The target is a DUF4440 domain-containing protein from Alphaproteobacteria: MAFEHHWKTERSFWLDGPEVCESHLAEAACMVFPAPVGILTGTAINESLAEAPRWSEVEFDEESETVSQDTVVLAYRATGQSGDDDPYTAYCSTTYVREGDAWKLLSHQQTPV

The starting binder is an antibody Fv: VH: EVQLVQSGAEVKKPGESLKISCKGSGYSQTVYLLGWVRQMPGKGLEWMGDINPQNSITYYSEKFKVQVTISADKSISTAYLQWSSLKASDTAMYYCARFNLVIGRPIDYWGQGTLVTVSS VL: DIVMTQTPLSLSVTPGQPASISCRSSQSILPSFFGKNLHWYLQKPGQSPQLLIYEVSKRFEGVPDRFSGSGSGTDFTLKISRVEAEDVGVYYCMQSLRLPVTFGQGTKVEIK

In silico complex, binder last:
Amino acid sequence: MAFEHHWKTERSFWLDGPEVCESHLAEAACMVFPAPVGILTGTAINESLAEAPRWSEVEFDEESETVSQDTVVLAYRATGQSGDDDPYTAYCSTTYVREGDAWKLLSHQQTPV
Amino acid sequence: EVQLVQSGAEVKKPGESLKISCKGSGYSQTVYLLGWVRQMPGKGLEWMGDINPQNSITYYSEKFKVQVTISADKSISTAYLQWSSLKASDTAMYYCARFNLVIGRPIDYWGQGTLVTVSS
Amino acid sequence: DIVMTQTPLSLSVTPGQPASISCRSSQSILPSFFGKNLHWYLQKPGQSPQLLIYEVSKRFEGVPDRFSGSGSGTDFTLKISRVEAEDVGVYYCMQSLRLPVTFGQGTKVEIK
Repeated sequence: MAFEHHWKTERSFWLDGPEVCESHLAEAACMVFPAPVGILTGTAINESLAEAPRWSEVEFDEESETVSQDTVVLAYRATGQSGDDDPYTAYCSTTYVREGDAWKLLSHQQTPV
Repeated sequence: EVQLVQSGAEVKKPGESLKISCKGSGYSQTVYLLGWVRQMPGKGLEWMGDINPQNSITYYSEKFKVQVTISADKSISTAYLQWSSLKASDTAMYYCARFNLVIGRPIDYWGQGTLVTVSS
Repeated sequence: DIVMTQTPLSLSVTPGQPASISCRSSQSILPSFFGKNLHWYLQKPGQSPQLLIYEVSKRFEGVPDRFSGSGSGTDFTLKISRVEAEDVGVYYCMQSLRLPVTFGQGTKVEIK
């Protein structure tokens, strides 16, 4: 199994927004952001990402993959760009779990630099 | 239609307690905070604090942290600002504010204001 | 705390002429995942404040296109391309990147 598919999905969470969440989000998923947004679960995830601005570009570096049974964890540093604004940089982790024939995002966390 | 409706004007004496309210309607409560902004007569705007009505997590400006209590009752979509002992220096306009967490946390809607007058 | 400093504090404008208001922050207002944390408000005489511009440059619903915002880092600008009588009031910038949320001192705009 190549991790290429998981990294493609990960970029889509940054660039494409809520449509990716509808097809790739596990039912019990949570996302963790700095306060005051904090911990998002359930419909709050979709509502938040639907309202969030889209990144025009994102670069990942310091990538690593951890695999254990039906679980894949991506860890990386992201640099997001929107127009001429200053970039947003954060260390991120995302956990995918297998549900049937599909991989679903179970957890995502960002630590801004 | 988003509405933030605040309780009416108050005239109080120093040392009295007070609880003012703000009821939000016309929106899903999921990604919004309710908070309070003070405007002293002839002065600018000061953020006092906010609360997430879904989980009651509350943040205060250090200036106001020991002076007021912010609370919410999610069953009636209402936030409160409360003093245990008012001072004359609390005379001000108090605005309810809705913070939209997912578009950069602006105050996107404001209440009509509650004028609090504290005089002996 | 991030201190927001507006200049000028008062502005008298001939109707139809442009106006520009500067907002400088004591620390850089870097983007967050959920957007940019610099916003502009107008408080008309006797009214509650109302959102004009959010995320530096986005006009809120119903705001005329003569209002525009720009900037990054520590320097932000609100421009009114042609000031009208209804634009009178006090303009505030606000940062919401770090707690406490802080406003600029306000810029009073008048028609001369």

The site combines a target helix around Ala44 to Glu51, loops carrying Phe33 to Leu40, Ala52 to Trp55 and Asp85 to Pro87, and nearby Trp14, Tyr88 and Gln110. Binder residues are marked HC (heavy chain) or LC (light chain), and unmarked ones belong to the target. Numbering is sequential along each chain.

All structures and outcomes here are computed predictions, with no experiment to confirm them. Each candidate is built on and compared with the parent, meaning the best design so far.

## Candidate 1: LC F33M

LC Phe33, in CDR-L1, nestles among target Trp14, Phe33, Leu49, Trp55, Tyr88 and Gln110. Judged against the parent, the methionine variant's predicted hold is far looser. It has no reliable bound structure, which suggests that a flexible chain cannot replace a flat ring in this aromatic pocket.

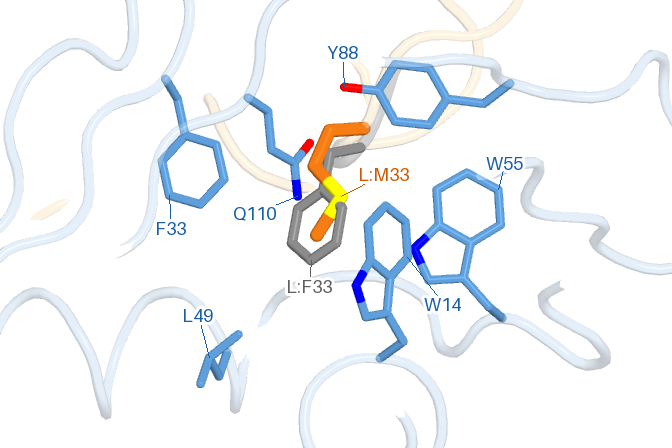
LC F33M, old side chain gray and new orange, with target Trp14, Phe33, Trp55 and Tyr88 among the residues in blue. Each close-up shows one of several predicted models, with close polar atoms joined by dashes; only those that persist from model to model count as bonds in the text.

## Candidate 2: LC K36N

LC Lys36, also in CDR-L1, forms a salt bridge with Asp85. For this binder, K36N is predicted to hinder binding severely. The docking becomes uncertain, and in this background the lost charge pair is the likely cost.

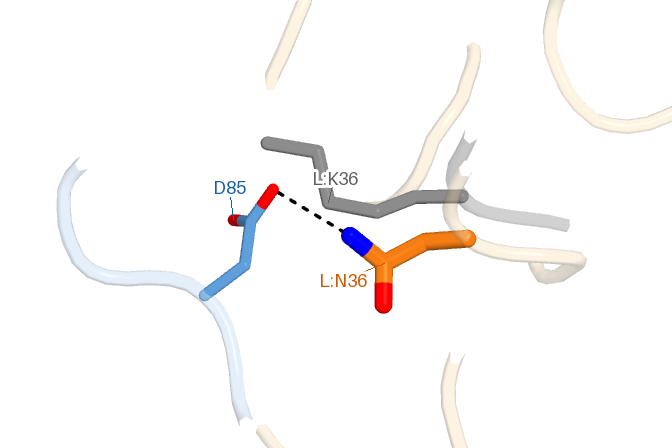
LC K36N beside target Asp85.

## Candidate 3: HC I103R

HC Ile103, in CDR-H3, only grazes Glu51. In simulations of the complex, the arginine variant is predicted to bind more favorably, and it becomes the parent. HC Arg103 rests against Pro53, so extra reach probably helps, as may a positive charge near Glu51.

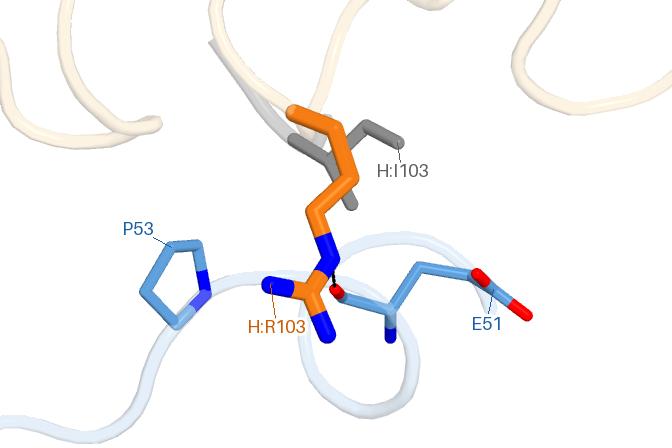
HC I103R with target Glu51 and Pro53.

## Candidate 4: LC P31L

LC Pro31, in CDR-L1, lies against Asp86. Following P31L, the Fv is expected to bind less tightly. The leucine meets Tyr88 instead, and HC Arg103 shifts from Pro53 to Glu51. Proline's rigidity may help position the loop.

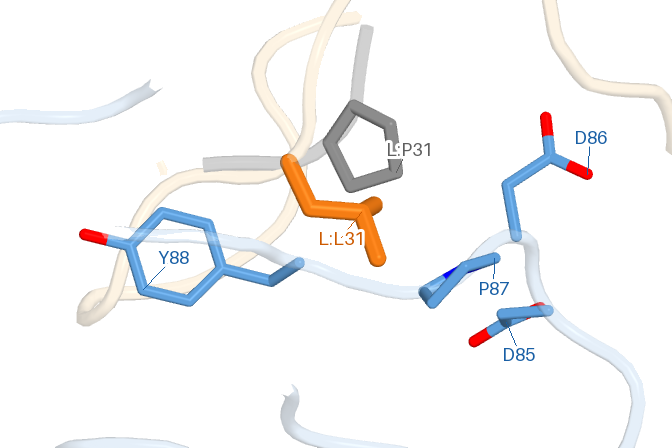
LC P31L with target Asp85 through Tyr88.

## Candidate 5: LC P31Y, F33E, F34I and K36H

In the parent, LC Pro31 and LC Lys36 meet Asp86 and Asp85, LC Phe33 fills the aromatic pocket, and LC Phe34 touches target Phe33, Val37 and Ala52. With all four replaced, the modelled interaction is strongly disfavored. No dependable placement emerges. Putting a carboxylate in the pocket is a plausible culprit, but the effects cannot be separated.

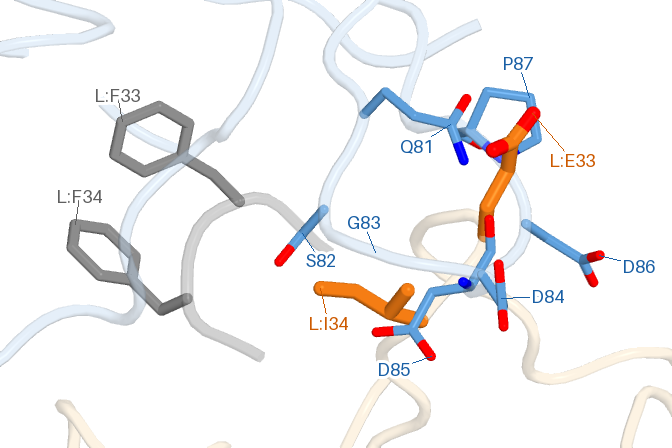
LC F33E and F34I, overlaid on the parent's pose, with target Gln81 through Pro87.

## Candidate 6: LC G35S

LC Gly35, in CDR-L1, just brushes Pro53. The serine variant's computed grip is much looser than the parent's. The serine finds no lasting partner, HC Leu101 leaves Pro36 and Val37, and HC Tyr59 leaves Ala35. HC Asn100 gains a hydrogen bond to Glu51 and LC Leu99 reaches Pro36. Such scattered changes suggest that glycine permits a loop shape that seats the whole Fv.

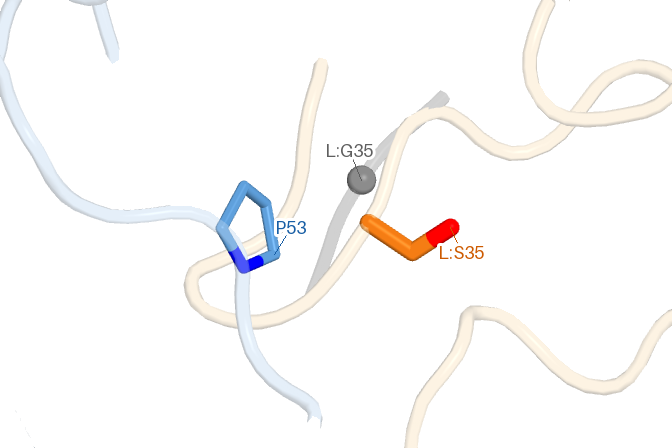
LC G35S near target Pro53.

## Candidate 7: LC F33L

Leucine now replaces the LC Phe33 ring that sits among Trp14, Trp55 and Tyr88. This substitution is predicted to hinder binding greatly. The model cannot settle on a complex, so hydrophobicity without the ring's size and shape again seems insufficient.

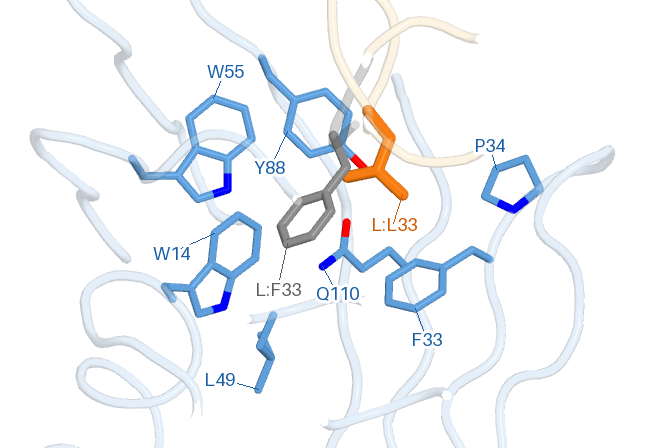
LC F33L amid target Trp14, Phe33, Leu49, Trp55 and Tyr88.

## Candidate 8: HC T30I

HC Thr30, in CDR-H1, touches Ala44 and Glu47 and hydrogen-bonds to the latter. In simulations, the isoleucine variant is predicted to bind about as favorably as the parent, which stays in place. Isoleucine keeps both contacts without the hydrogen bond, so that bond may be worth little or be offset by added nonpolar surface.

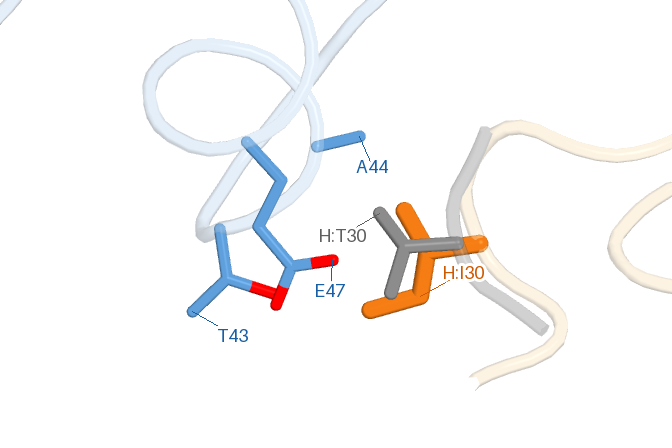
HC T30I with target Thr43, Ala44 and Glu47.

## Candidate 9: HC L101F

HC Leu101, in CDR-H3, covers Pro36 and Val37. Following L101F, predicted binding is about as tight as before, and leucine is retained. The ring touches Val37 and Leu40, while HC Arg103 loses Pro53, apparently an even trade.

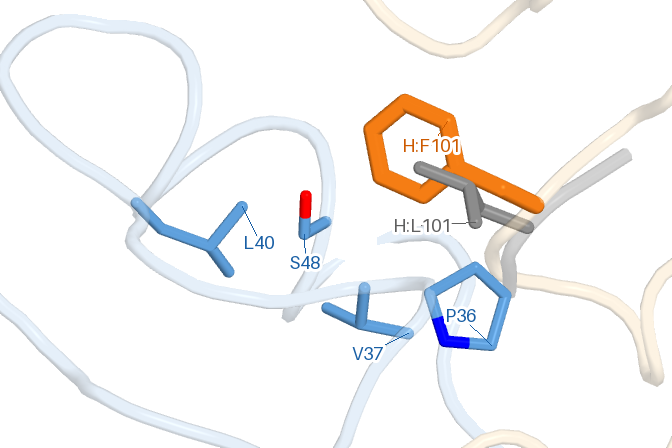
HC L101F with target Pro36, Val37, Leu40 and Ser48.

## Candidate 10: HC R103Y

HC Arg103 leans on Pro53. With tyrosine there, the computed interaction is disfavored. HC Tyr103 contacts Glu51 and hydrogen-bonds to it, but the Pro53 contact goes and HC Leu101 lifts off Pro36 and Val37. The stiff ring may displace CDR-H3.

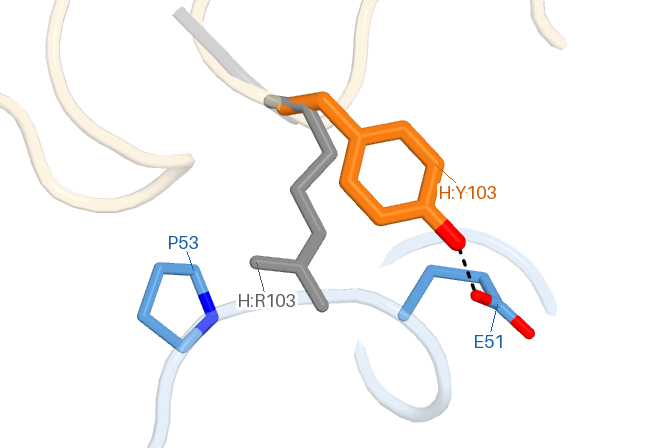
HC R103Y with target Glu51 and Pro53.

## Candidate 11: LC L97Y

LC Leu97, in CDR-L3, makes no consistent target contact. The tyrosine variant's predicted hold is neither noticeably firmer nor looser, so the parent stands. Tyrosine does not engage the target either, which probably explains the indifference.

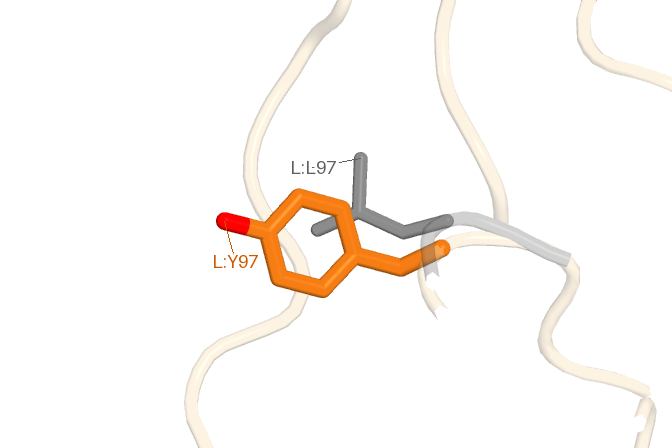
LC L97Y, with no target residue close enough to show.

## Candidate 12: HC Q29S with LC K36N, R98G and L99V

LC Lys36 pairs with Asp85, and LC Leu99 in CDR-L3 skims Ala35. Neither LC Arg98 beside it nor HC Gln29 in CDR-H1 has a steady partner. Together, these substitutions are predicted to help binding, and all four carry forward.

LC Asn36 hydrogen-bonds to Asp85, HC Ser29 grazes Glu47, and the HC Thr30 backbone gains a hydrogen bond to Glu47. LC Gly98 and LC Val99 make no lasting contact. Since LC K36N alone fares badly in the starting design, its effect seems to depend on context, which now also includes HC Arg103. No single substitution can take the credit.

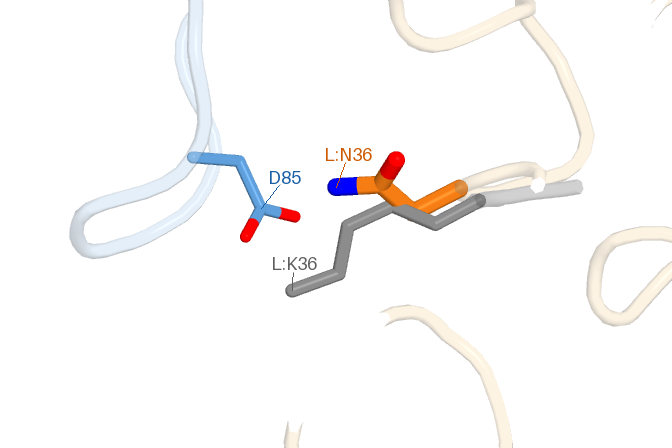
LC K36N and target Asp85.

## Candidate 13: LC P100T

LC Pro100, in CDR-L3, has no stable contact with the target. The threonine variant is predicted to bind more favorably, and it becomes the parent. Threonine makes no steady contact either, but LC Val99 now meets Ala35 and LC Leu30 meets Asp86. The benefit looks indirect, perhaps from a freer CDR-L3 backbone.

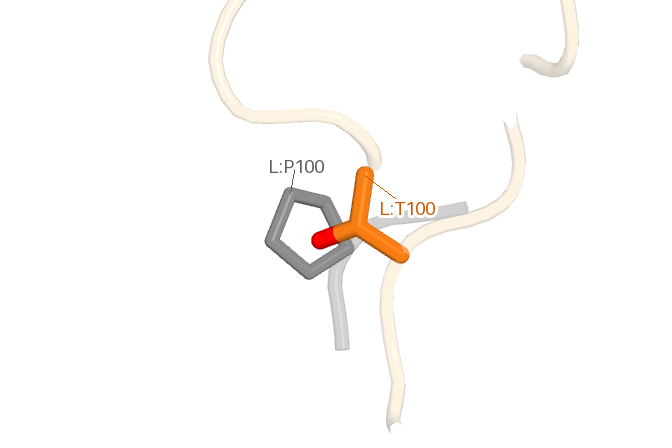
LC P100T, with no target residue within drawing range.

## Candidate 14: LC F34L

In this parent, LC Phe34 spans target Phe33, Val37, Leu40, Ser48 and Ala52. Following F34L, the Fv is expected to bind far less tightly. Leucine retains only Val37, and neighboring LC Phe33 loses Trp55. The smaller side chain apparently cannot bridge the target's loops and helix.

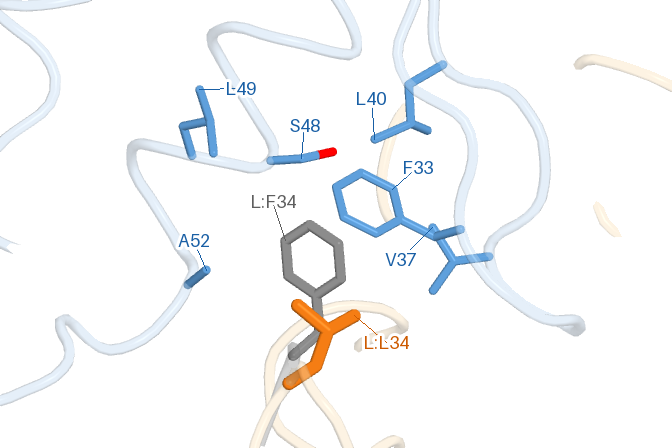
LC F34L among target Phe33, Val37, Leu40, Ser48 and Ala52.

## Candidate 15: LC F34H

Histidine replaces LC Phe34 on that same largely nonpolar patch. The modelled interaction is heavily disfavored. LC His34 keeps target Phe33 and Val37 and hydrogen-bonds to Ser48, but misses Leu40 and Ala52, while LC Leu30 loses Asp86. A small polar ring seems a poor match even with a hydrogen bond.

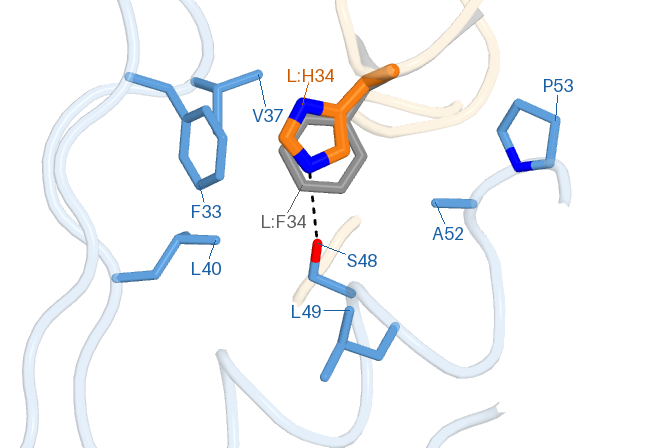
LC F34H with target Phe33, Val37, Leu40, Ser48 and Ala52.

## Candidate 16: HC S29R and R105W with LC F33I and V99W

HC Ser29 brushes Glu47, HC Arg105 in CDR-H3 lies on Pro36, LC Phe33 occupies the aromatic pocket, and LC Val99 touches Ala35. Against the parent, this variant's predicted hold is far looser. There is no trustworthy structure to inspect. Losing the LC Phe33 ring could be enough, given the single substitutions there, though the three larger side chains may contribute.

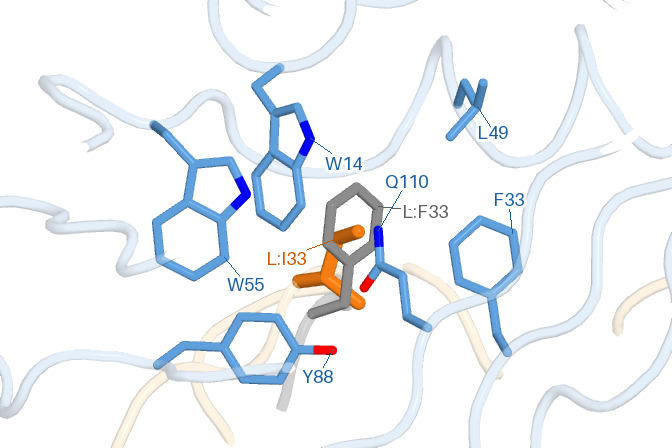
LC F33I with target Trp14, Phe33, Trp55 and Tyr88.

## Candidate 17: LC S32F

LC Ser32, in CDR-L1, lightly touches Trp55 and Tyr88. For this binder, S32F is predicted to hinder binding. The new ring contacts Pro34, Tyr88 and Pro112, and LC Phe33 gains Leu49, but LC Leu30 leaves Asp86 and LC Asn36 loses its hydrogen bond to Asp85. The added bulk probably pries CDR-L1 off the acidic loop.

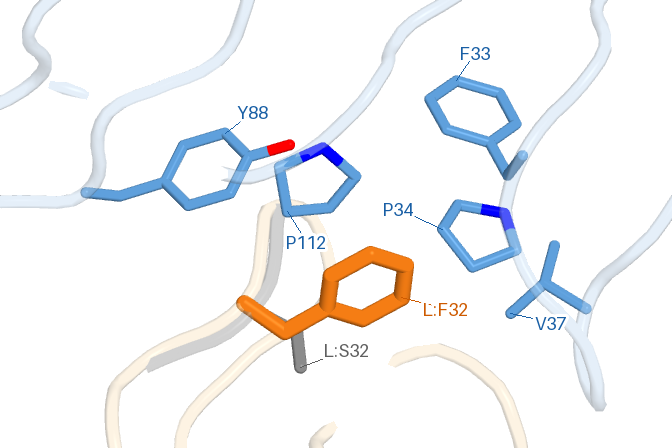
LC S32F with target Pro34, Tyr88 and Pro112.

## The best design and what the target wants

Candidate 13 ranks highest, with predicted binding far better than the start's. It carries HC Q29S and I103R plus LC K36N, R98G, L99V and P100T: VH: EVQLVQSGAEVKKPGESLKISCKGSGYSSTVYLLGWVRQMPGKGLEWMGDINPQNSITYYSEKFKVQVTISADKSISTAYLQWSSLKASDTAMYYCARFNLVRGRPIDYWGQGTLVTVSS VL: DIVMTQTPLSLSVTPGQPASISCRSSQSILPSFFGNNLHWYLQKPGQSPQLLIYEVSKRFEGVPDRFSGSGSGTDFTLKISRVEAEDVGVYYCMQSLGVTVTFGQGTKVEIK

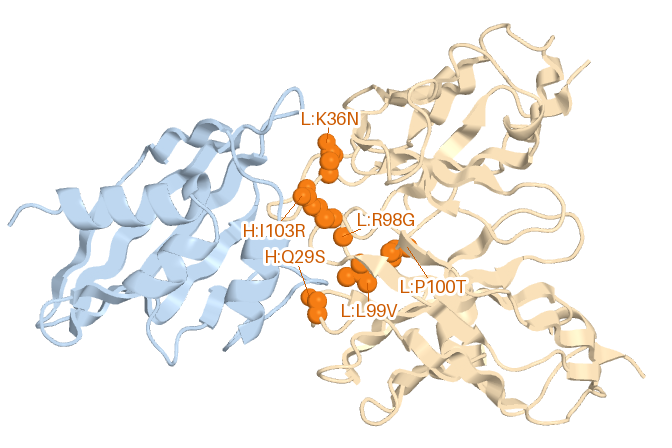
The whole final complex, target pale blue and binder pale orange, with side chains that differ from the start as orange spheres.

Above all, the predictions favor two phenylalanines in CDR-L1: LC Phe33 in the pocket lined by Trp14, Trp55 and Tyr88, and LC Phe34 across Val37, Leu40, Ser48 and Ala52. Around them they prefer LC Pro31, a small LC Ser32 and LC Gly35, probably to preserve loop shape. They also favor a polar partner for Asp85 at LC position 36, which is lysine in the starting background and asparagine in the final one.

In CDR-H3, the preferred HC Arg103 lies along Ala52 and Pro53 and hydrogen-bonds to the Glu51 backbone, while HC Tyr59, HC Leu101 and HC Arg105 gather around Pro36. Threonine is favored over proline at LC position 100, despite making no steady contact. HC T30I, HC L101F and LC L97Y are tolerated without clear gain. The predictions argue against smaller or polar replacements for either phenylalanine, extra bulk beside them, and tyrosine at HC position 103.